Q: The target is an antitoxin SocA-like Panacea domain-containing protein from Gammaproteobacteria.

Target sequence: MLCNKCGCPVMYDALDVAYKILQLAKSKGIALSNLQLQKLVYISHGYMLGWKSKELVKDDIQAWKYGPVIHSIYNQFKEHGANKIPTDGIDNISIGVDFTEDELTCMNGVLDLYAKRTPESLITITHQENTPWDEIWNKQNGKASYFSKIPNHIIQNHYRKVVTDPSSVSGL

Starting nanobody, numbered sequentially along its chain: QLQLVESGGGLVQAGGSLRLSCTASGSTYDMGWFRQGPGKEREFVAYIDWSGGETYYADSVKGRFTISRDNAKNTLYLQMNSLKSEDTAVYYCAADYRGDYLLDVWGKGTRVTVSS

This is the structural model for those sequences.
Amino acid sequence: MLCNKCGCPVMYDALDVAYKILQLAKSKGIALSNLQLQKLVYISHGYMLGWKSKELVKDDIQAWKYGPVIHSIYNQFKEHGANKIPTDGIDNISIGVDFTEDELTCMNGVLDLYAKRTPESLITITHQENTPWDEIWNKQNGKASYFSKIPNHIIQNHYRKVVTDPSSVSGL
Amino acid sequence: QLQLVESGGGLVQAGGSLRLSCTASGSTYDMGWFRQGPGKEREFVAYIDWSGGETYYADSVKGRFTISRDNAKNTLYLQMNSLKSEDTAVYYCAADYRGDYLLDVWGKGTRVTVSS
């Protein structure tokens, strides 16, 4: 209807973004584990916040010991453990949303830059000093509540630097 | 397939103590205790790394609860002292089974009821 044309922001369920990233990764010949998928969705959300001031996912992003986690994605794919998520039939999954050209550019760019990093490397770059995870887990003692939310304003502030002055940051 | 089985739950009076156990069917990496009280969301209680050298506690249980593990027995413990009515919950064990840096296996829980 007309409301969708009034500039209302469109935020997605994180699982829709996760399935899209899996589809795009498959087209690039890349297989992803649950942990890699977690970090790539988080990074995509961060880049959209920093680049376009847009919240890509509506789900909370939580600070866990080994970095940012989105609970719905964790829960969907946890049965695979450290193994790559199977993508047989992934192109047949109907994602009930249409992503914009900017969002697809963002997800493809994030895959190109980060999808081949090991899980350990992705943990390391999210744990660097002054990253959104570091702020919540270490500086605000988020470890005492585990699952502490990483607020979008903290993510956006960091990712504006990632986009505009990447030499000023050491992590994501 | 790793299985986690909690035990040691029961009815206890306020101020009392209880020790929960969680036996894993194999070795694990990091482990933790979580709980869900009536009408509440599941919340963190305590966490211990694979070696037992690093522990974390929720503020609500610090000084009253102690997490420990015996890797020779594949068993996680939670010593709960000075119990309060607000500690009433189903207690769940969780583990990072495959070293994927996520708590990927969960037990079915054991009920603790603290009466006044």
């Amino acid at each position: 209807m007309l409301c969708n044309k009034c500039g209302c922001p469109v935020m997605y369920d994180a699982l829709d973004v996760a399935y899209k990233i899996l589809q795009l990764a498959k087209s690039k010949g890349i297989a992803l584990s649950n942990l890699q998928l977690q970090k790539l969705v988080y990074i995509s959300h961060g880049y959209m916040l920093g680049w376009k001031s847009k919240e890509l996912v509506k789900d909370d992003i939580q600070a866990w010991k080994y970095g940012p986690v989105i609970h719905s994605i964790y829960n969907q794919f946890k049965e695979h453990g450290a193994n790559k998520i199977p993508t047989d039939g992934i192109d047949n999954i109907s994602i009930g949303v249409d992503f914009t050209e900017d969002e697809l550019t963002c997800m493809n760019g994030v895959l190109d830059l980060y999808a081949k990093r090991t899980p350990e490397s992705l943990i390391t770059i999210t744990h660097q000093e002054n990253t959104p995870w570091d702020e919540i887990w270490n500086k605000q003692n988020g470890k005492a509540s585990y699952f502490s939310k990483i607020p979008n304003h903290i993510i956006q502030n960091h990712y504006r630097k990632v986009v505009t002055d990447p030499s000023s940051v050491s992590g994501l | 397939q790793l299985q986690l089985v909690e035990s040691g739950g029961g009815l206890v009076q306020a101020g009392g103590s209880l020790r929960l156990s969680c036996t894993a069917s194999g070795s694990t990496y990091d482990m933790g205790w979580f709980r869900q009280g009536p009408g509440k969301e599941r919340e963190f209680v305590a966490y211990i790394d694979w070696s037992g050298g690093e522990t974390y506690y929720a503020d609500s249980v610090k000084g009253r609860f102690t997490i420990s593990r015996d890797n020779a027995k594949n068993t996680l413990y939670l010593q709960m002292n000075s119990l309060k009515s607000e500690d009433t919950a189903v207690y769940y064990c969780a583990a990072d089974y495959r070293g994927d840096y996520l708590l990927d296996v969960w037990g079915k829980g054991t009920r603790v009821t603290v009466s006044s």

A: Every structure and binding outcome here comes from a prediction model, with nothing measured in an experiment.

Q: What does Tyr47Phe/Tyr101Phe do? The binder's Tyr47 rests against the target's Lys65 and Tyr146. Its Tyr101 lies against target Leu35, Tyr66, Glu120 and Ile123, and hydrogen-bonds to Glu120.

A: It gives a large predicted loss, so the starting design remains the template, the one on which new variants are built. No reliable binding arrangement emerges. Both rings survive and only their hydroxyls go, which makes the bond to Glu120 a plausible cause, though either mutation could be responsible.

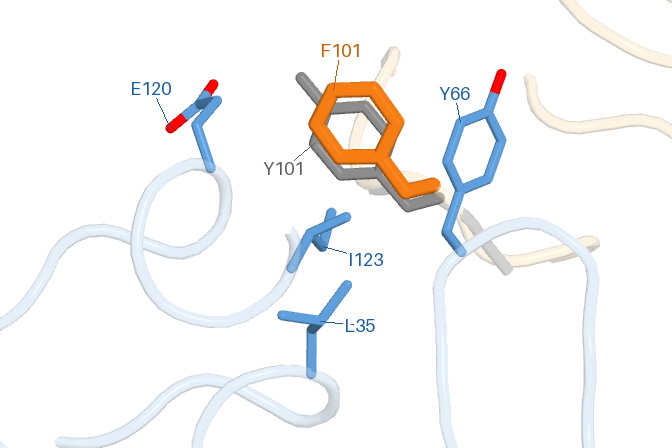
Tyr101Phe beside target Leu35, Tyr66, Glu120 and Ile123, with the old side chain gray, the new one orange and target residues blue. Only one of the repeated predictions is pictured each time, with dashes for its possible hydrogen bonds; only those that persist from model to model count as bonds in the text.

Q: What about Gly53Ser, at a binder glycine with no steady contact with the target?

A: Predicted binding is essentially unchanged, and the template keeps its glycine. Serine finds no lasting partner either, although binder Tyr56 picks up contact with target Lys65. There seems to be room for a small side chain here, but little for it to do.

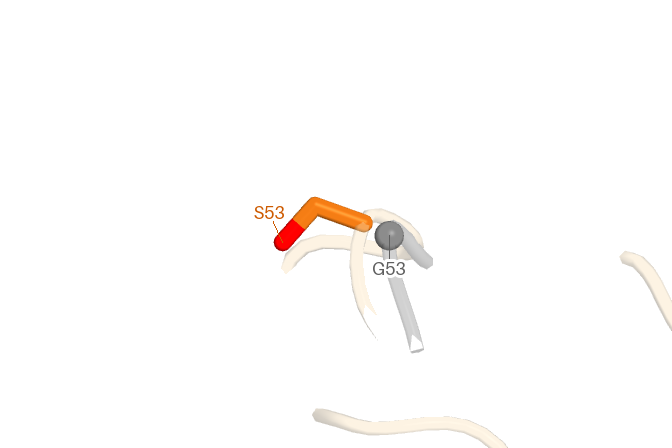
Gly53Ser, with no target residue near enough to draw.

Q: Binder Tyr56 leans on the target's Lys143, and binder Arg98 on its Gly81. How does Tyr56Gln/Arg98Val fare?

A: The predicted loss is large, and the variant cannot be placed on the target with confidence. Glutamine may be a poor substitute for a flat ring against lysine's hydrocarbon stem, or branched valine may distort the binder's loop. Their effects cannot be separated here.

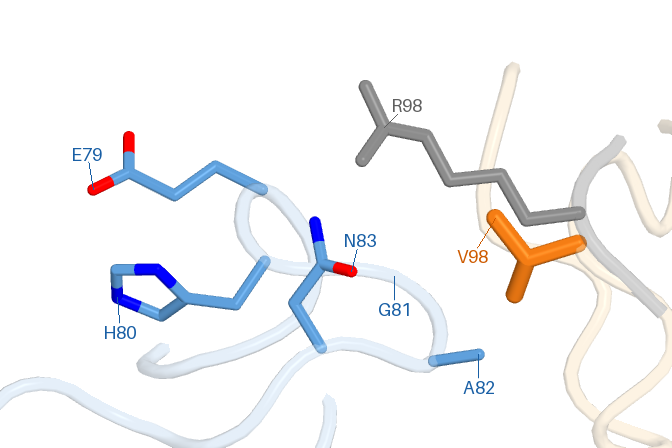
Arg98Val overlaid on the template's pose, near target residues Glu79 through Asn83.

Q: And Tyr47Trp/Tyr101Gly? That enlarges the ring beside target Lys65 and Tyr146, and removes the one against target Leu35, Tyr66, Glu120 and Ile123.

A: A large predicted loss follows, with no dependable model of the complex. Glycine probably leaves a mostly hydrophobic patch uncovered, and tryptophan may also crowd its neighbours.

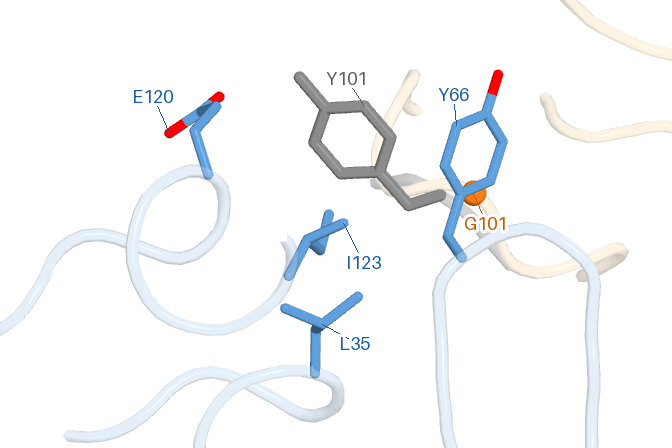
Tyr101Gly superimposed on the template's pose, with target Leu35, Tyr66, Glu120 and Ile123.

Q: The binder's Asp104 only grazes the target's Tyr74 and Lys78. What happens with Asp104Glu?

A: That is a predicted loss, though milder than the earlier ones, and the binder's placement becomes uncertain. The charge is the same and the side chain is just one carbon longer. Aspartate's faint contacts do not explain the result.

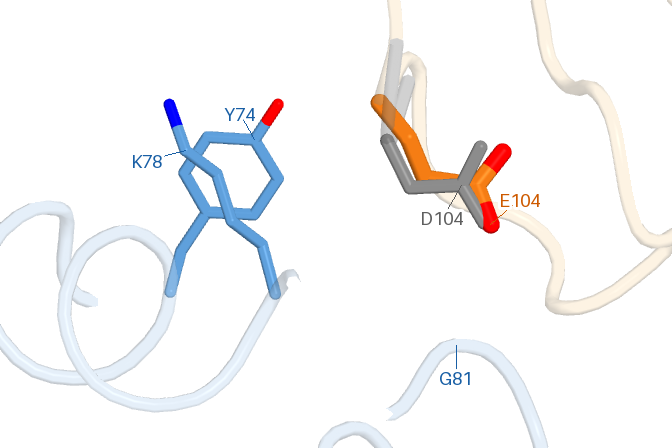
Asp104Glu near target Tyr74, Lys78 and Gly81.

Q: Binder Asp30 and Glu54 both form salt bridges with target Lys65, and Asp30 also hydrogen-bonds to target Tyr66. What comes of Asp30Phe/Glu54Tyr?

A: It brings a heavy predicted loss and no trustworthy pose. Neutral rings cannot form salt bridges, so the likely trouble is that Lys65 loses these negative partners. How much each mutation contributes is unclear.

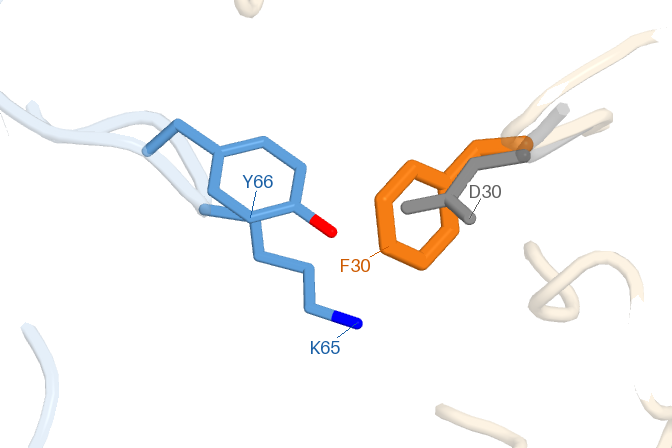
Asp30Phe laid over the template's pose, beside target Lys65 and Tyr66.

Q: How about Asp49Arg? That binder aspartate just brushes target Lys65.

A: This mutation alone causes a large predicted loss, leaving the complex unresolved. Although aspartate makes little direct contact, replacing it with a long, positive side chain could repel the lysine and crowd the binder residues around it.

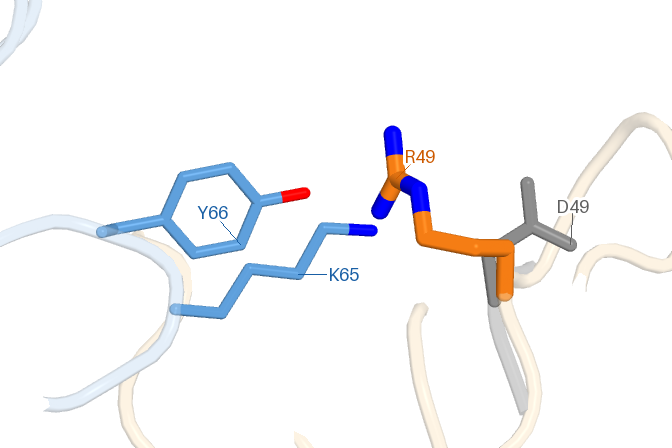
Asp49Arg overlaid on the template's pose, with target Lys65 and Tyr66.

Q: What is the result of Arg98Tyr/Leu103Tyr? Binder Arg98 meets target Gly81, while binder Leu103 touches target Tyr146 and makes a backbone hydrogen bond to target Tyr74.

A: The result is a large predicted loss, without a convincing fit to the target. A backbone bond needs no particular side chain, but it does need the loop in the proper position. A bulky ring at either site might shift that loop.

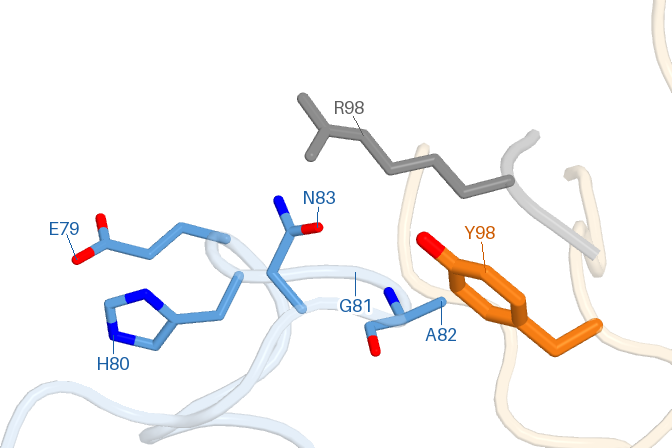
Arg98Tyr superimposed on the template's pose, alongside target residues Glu79 through Asn83.

Q: Binder Leu102 sits against the target's Asn34, Trp64 and Tyr74. What does Leu102Phe do?

A: It yields a predicted gain, and this variant becomes the template. Phenylalanine keeps Trp64 and Tyr74 and reaches target Leu35, Gln38 and Val69, while the Asn34 contact drops away. The larger ring probably fills this mostly hydrophobic, partly aromatic pocket more completely.

Elsewhere, binder Tyr56 gains contact with target Lys65, and binder Asp59 hydrogen-bonds to target Asn141. The salt bridge from binder Asp30 to Lys65 disappears, as does a hydrogen bond from binder Trp106 to Tyr74.

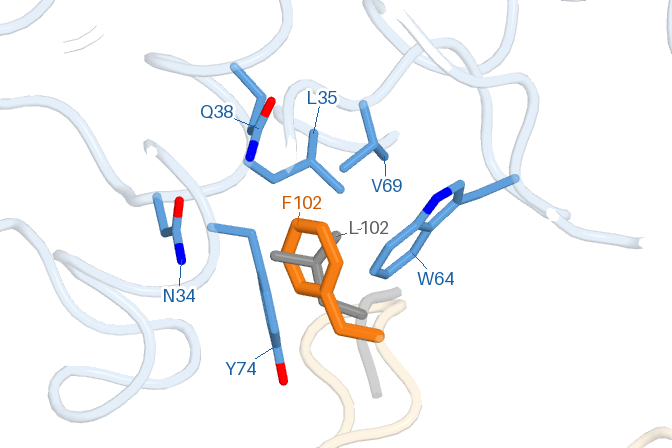
Leu102Phe among target Asn34, Leu35, Gln38, Trp64, Val69 and Tyr74.

Q: With that ring now against target Leu35, Gln38, Trp64, Val69 and Tyr74, how does Phe102Arg compare?

A: It shows a steep predicted loss, so Phe102 stays. No clear binding mode remains. Burying a charge means stripping away its water, and a pocket that accepts leucine and phenylalanine presumably offers little in return.

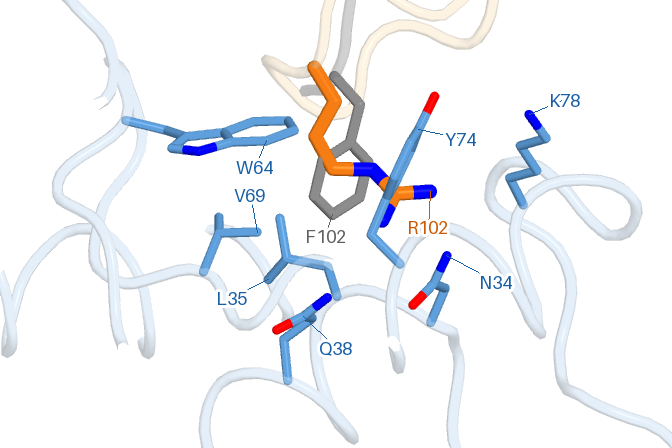
Phe102Arg laid over the template's pose, with target residues including Leu35, Trp64, Val69 and Tyr74.

Q: The binder's Asp100 lies against Gly81 and Ala82 in a target loop. What about Asp100Ser?

A: There is a predicted gain, and Ser100 joins Phe102 in the template. Serine touches the same residues, so the contacts alone give no explanation. A small, neutral, polar group may sit more comfortably than a carboxylate so close to the target's backbone.

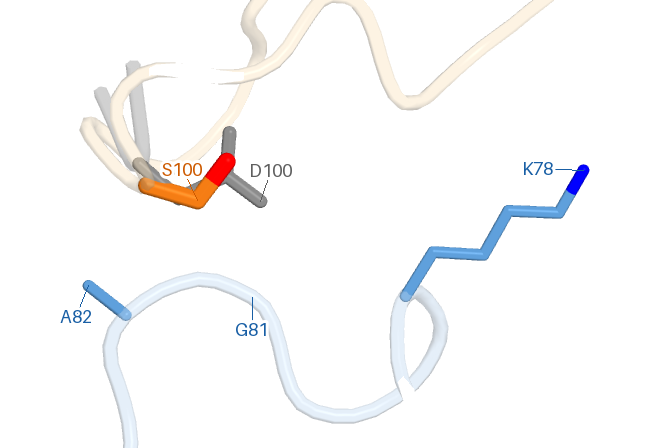
Asp100Ser beside target Lys78, Gly81 and Ala82.

Q: In this template, binder Asp30 still hydrogen-bonds to target Tyr66. How does Asp30Tyr turn out?

A: It produces a large predicted loss, and the binder's position is no longer well defined. The short acid probably supplies a bond geometry that a bulky ring cannot match, along with negative charge near target Lys65. That is consistent with the earlier variant containing Asp30Phe.

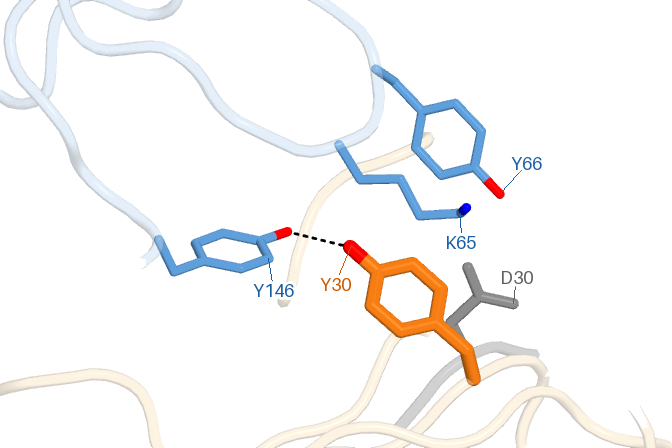
Asp30Tyr with target Lys65, Tyr66 and Tyr146.

Q: And Asp49Gln/Asp104Val? Both binder aspartates make only glancing contact, Asp49 with target Lys65 and Asp104 with target Tyr74, Lys78 and Gly81.

A: Together they give a large predicted loss. Gln49 settles against Lys65 and Val104 against Lys78, but binder Glu54 loses its salt bridge to Lys65. Each mutation removes a negative charge near a lysine, and closer contact apparently does not compensate. Neither can be singled out.

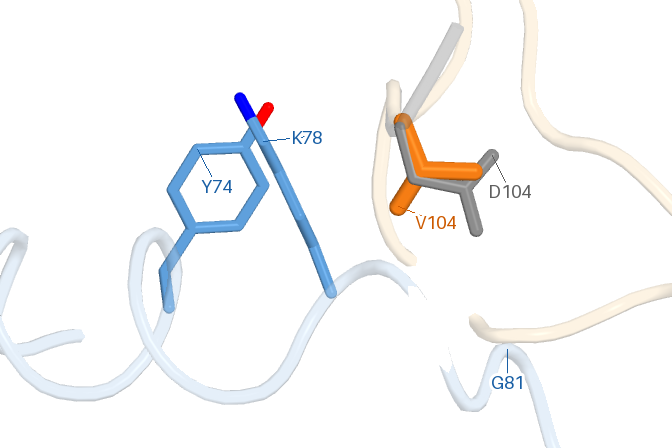
Asp104Val next to target Tyr74, Lys78 and Gly81.

Q: What happens with Ser100Val, where the binder's serine rests on target Gly81 and Ala82?

A: The predicted loss is large, and serine is retained. Valine touches the same residues, so the reason has to be inferred. It branches close to the backbone and has no hydroxyl, and with serine also ahead of aspartate, the site seems to prefer something small, polar and uncharged.

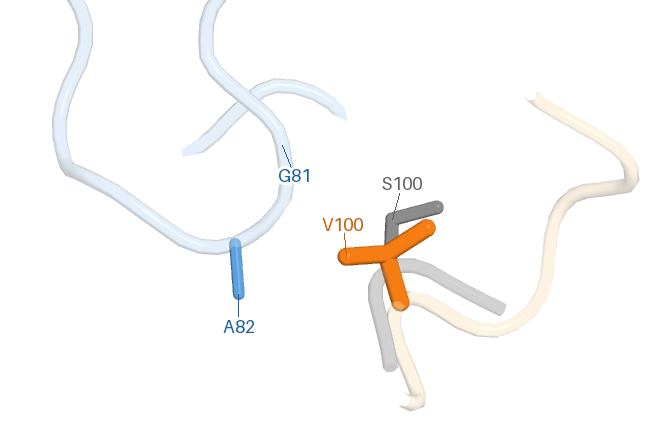
Ser100Val beside target Gly81 and Ala82.

Q: Binder Glu54 forms its salt bridge with target Lys65. Binder Tyr101 covers target Leu35, Tyr66, Glu120 and Ile123, with a hydrogen bond to Glu120. What does Glu54Tyr/Tyr101Met do?

A: It leads to a large predicted loss, with no credible pose to inspect. Tyrosine lacks the charge for the salt bridge, and flexible methionine has neither a ring nor a hydroxyl. Either change could account for the outcome.

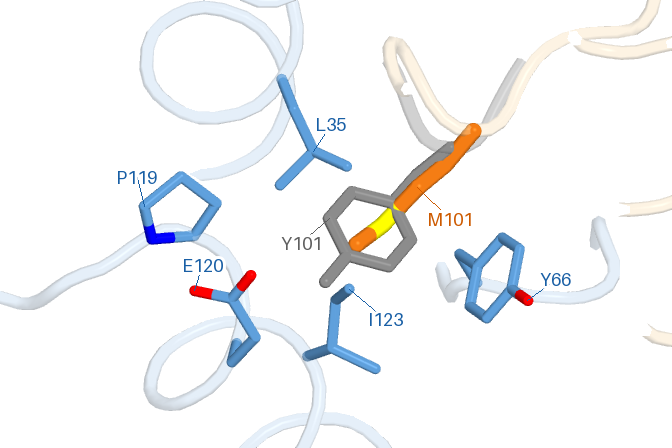
Tyr101Met among target Leu35, Tyr66, Pro119, Glu120 and Ile123.

Q: How does Glu54Phe/Gly99Asp fare? It changes that same partner of target Lys65, plus a binder glycine that scarcely reaches target Ala82.

A: This pair suffers a large predicted loss. Phe54 has no stable contact with the target, and Asp99 only skims Ala82. Giving up a salt bridge for nothing is a likely cause, in line with the other variants that replace Glu54, but aspartate might also strain the loop at position 99.

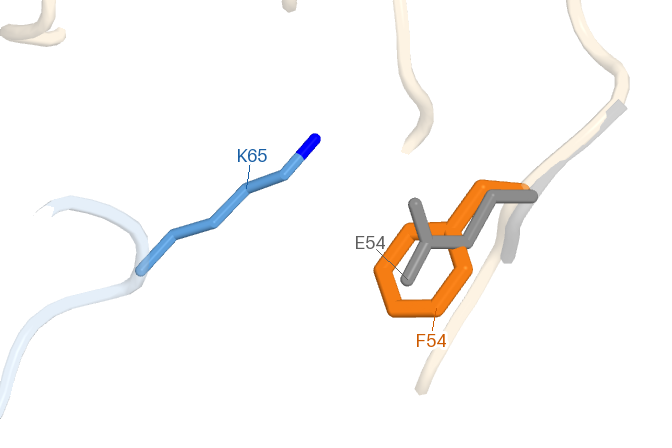
Glu54Phe with target Lys65.

Q: Binder Tyr56 now lies against target Lys65, Trp137, Lys143 and Tyr146. Binder Arg98 touches target Gly81 and hydrogen-bonds to the backbone of target Glu79. What comes of Tyr56Phe/Arg98Gly?

A: A predicted gain results, and both mutations enter the template. Phe56 keeps the same neighbours, suggesting that the ring matters there and the hydroxyl is dispensable. Gly98 gives up arginine's contacts and only brushes target Ala82. Glycine may let the loop settle better, or removing a positive charge may suit a site bearing several lysines, but the gain cannot be assigned to either mutation alone.

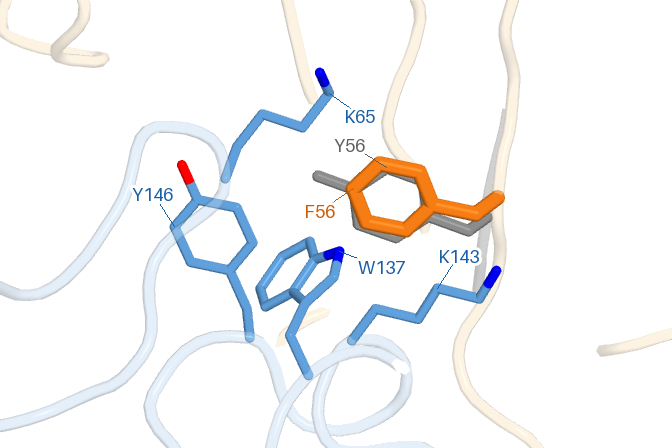
Tyr56Phe among target Lys65, Trp137, Lys143 and Tyr146.

Q: Which design is best overall?

A: The one carrying Tyr56Phe/Arg98Gly/Asp100Ser/Leu102Phe. It shows a large predicted gain over the start, and its interface is modelled with confidence.

Its sequence: QLQLVESGGGLVQAGGSLRLSCTASGSTYDMGWFRQGPGKEREFVAYIDWSGGETFYADSVKGRFTISRDNAKNTLYLQMNSLKSEDTAVYYCAADYGGSYFLDVWGKGTRVTVSS

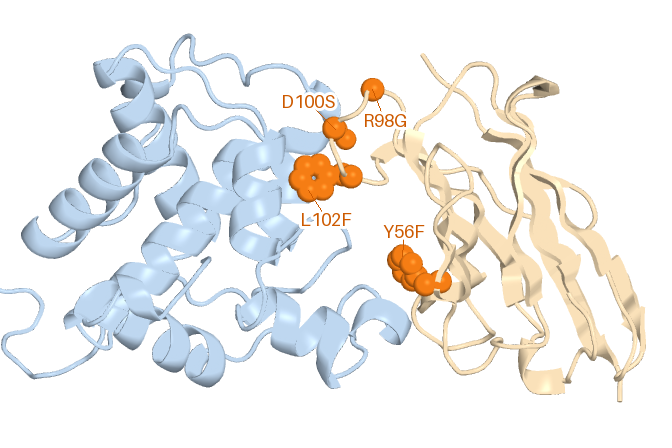
The whole final complex, with the target pale blue, the binder pale orange and side chains that differ from the start as orange spheres.

Q: What does this target want from a binder?

A: The predictions favor aromatic rings at binder positions 101 and 102. Tyr101 covers target Leu35, Tyr66, Pro119 and Ile123 and hydrogen-bonds to Glu120, while Phe102 fills the pocket lined by target Asn34, Leu35, Gln38, Trp64, Val69 and Tyr74. They are flanked by a small, neutral serine at 100 and by Leu103, whose backbone bonds to Tyr74. Glycine at 98 is favored together with phenylalanine at 56.

Around target Lys65, they favor both acids and rings. Binder Glu54 supplies the salt bridge, Asp49 lies close by, and Asp30 bonds to neighbouring target Tyr66. Binder Tyr47 and Phe56 rest against Lys65 and target Tyr146. Binder Phe34 and Phe44 cover the target stretch from Ala144 to Phe147, though no variant tests them.

The predictions argue against arginine at 49 or 102, valine at 100, tyrosine at 30 and even glutamate at 104. Replacing Glu54 or Tyr101 also looks costly, although that evidence comes only from paired mutations.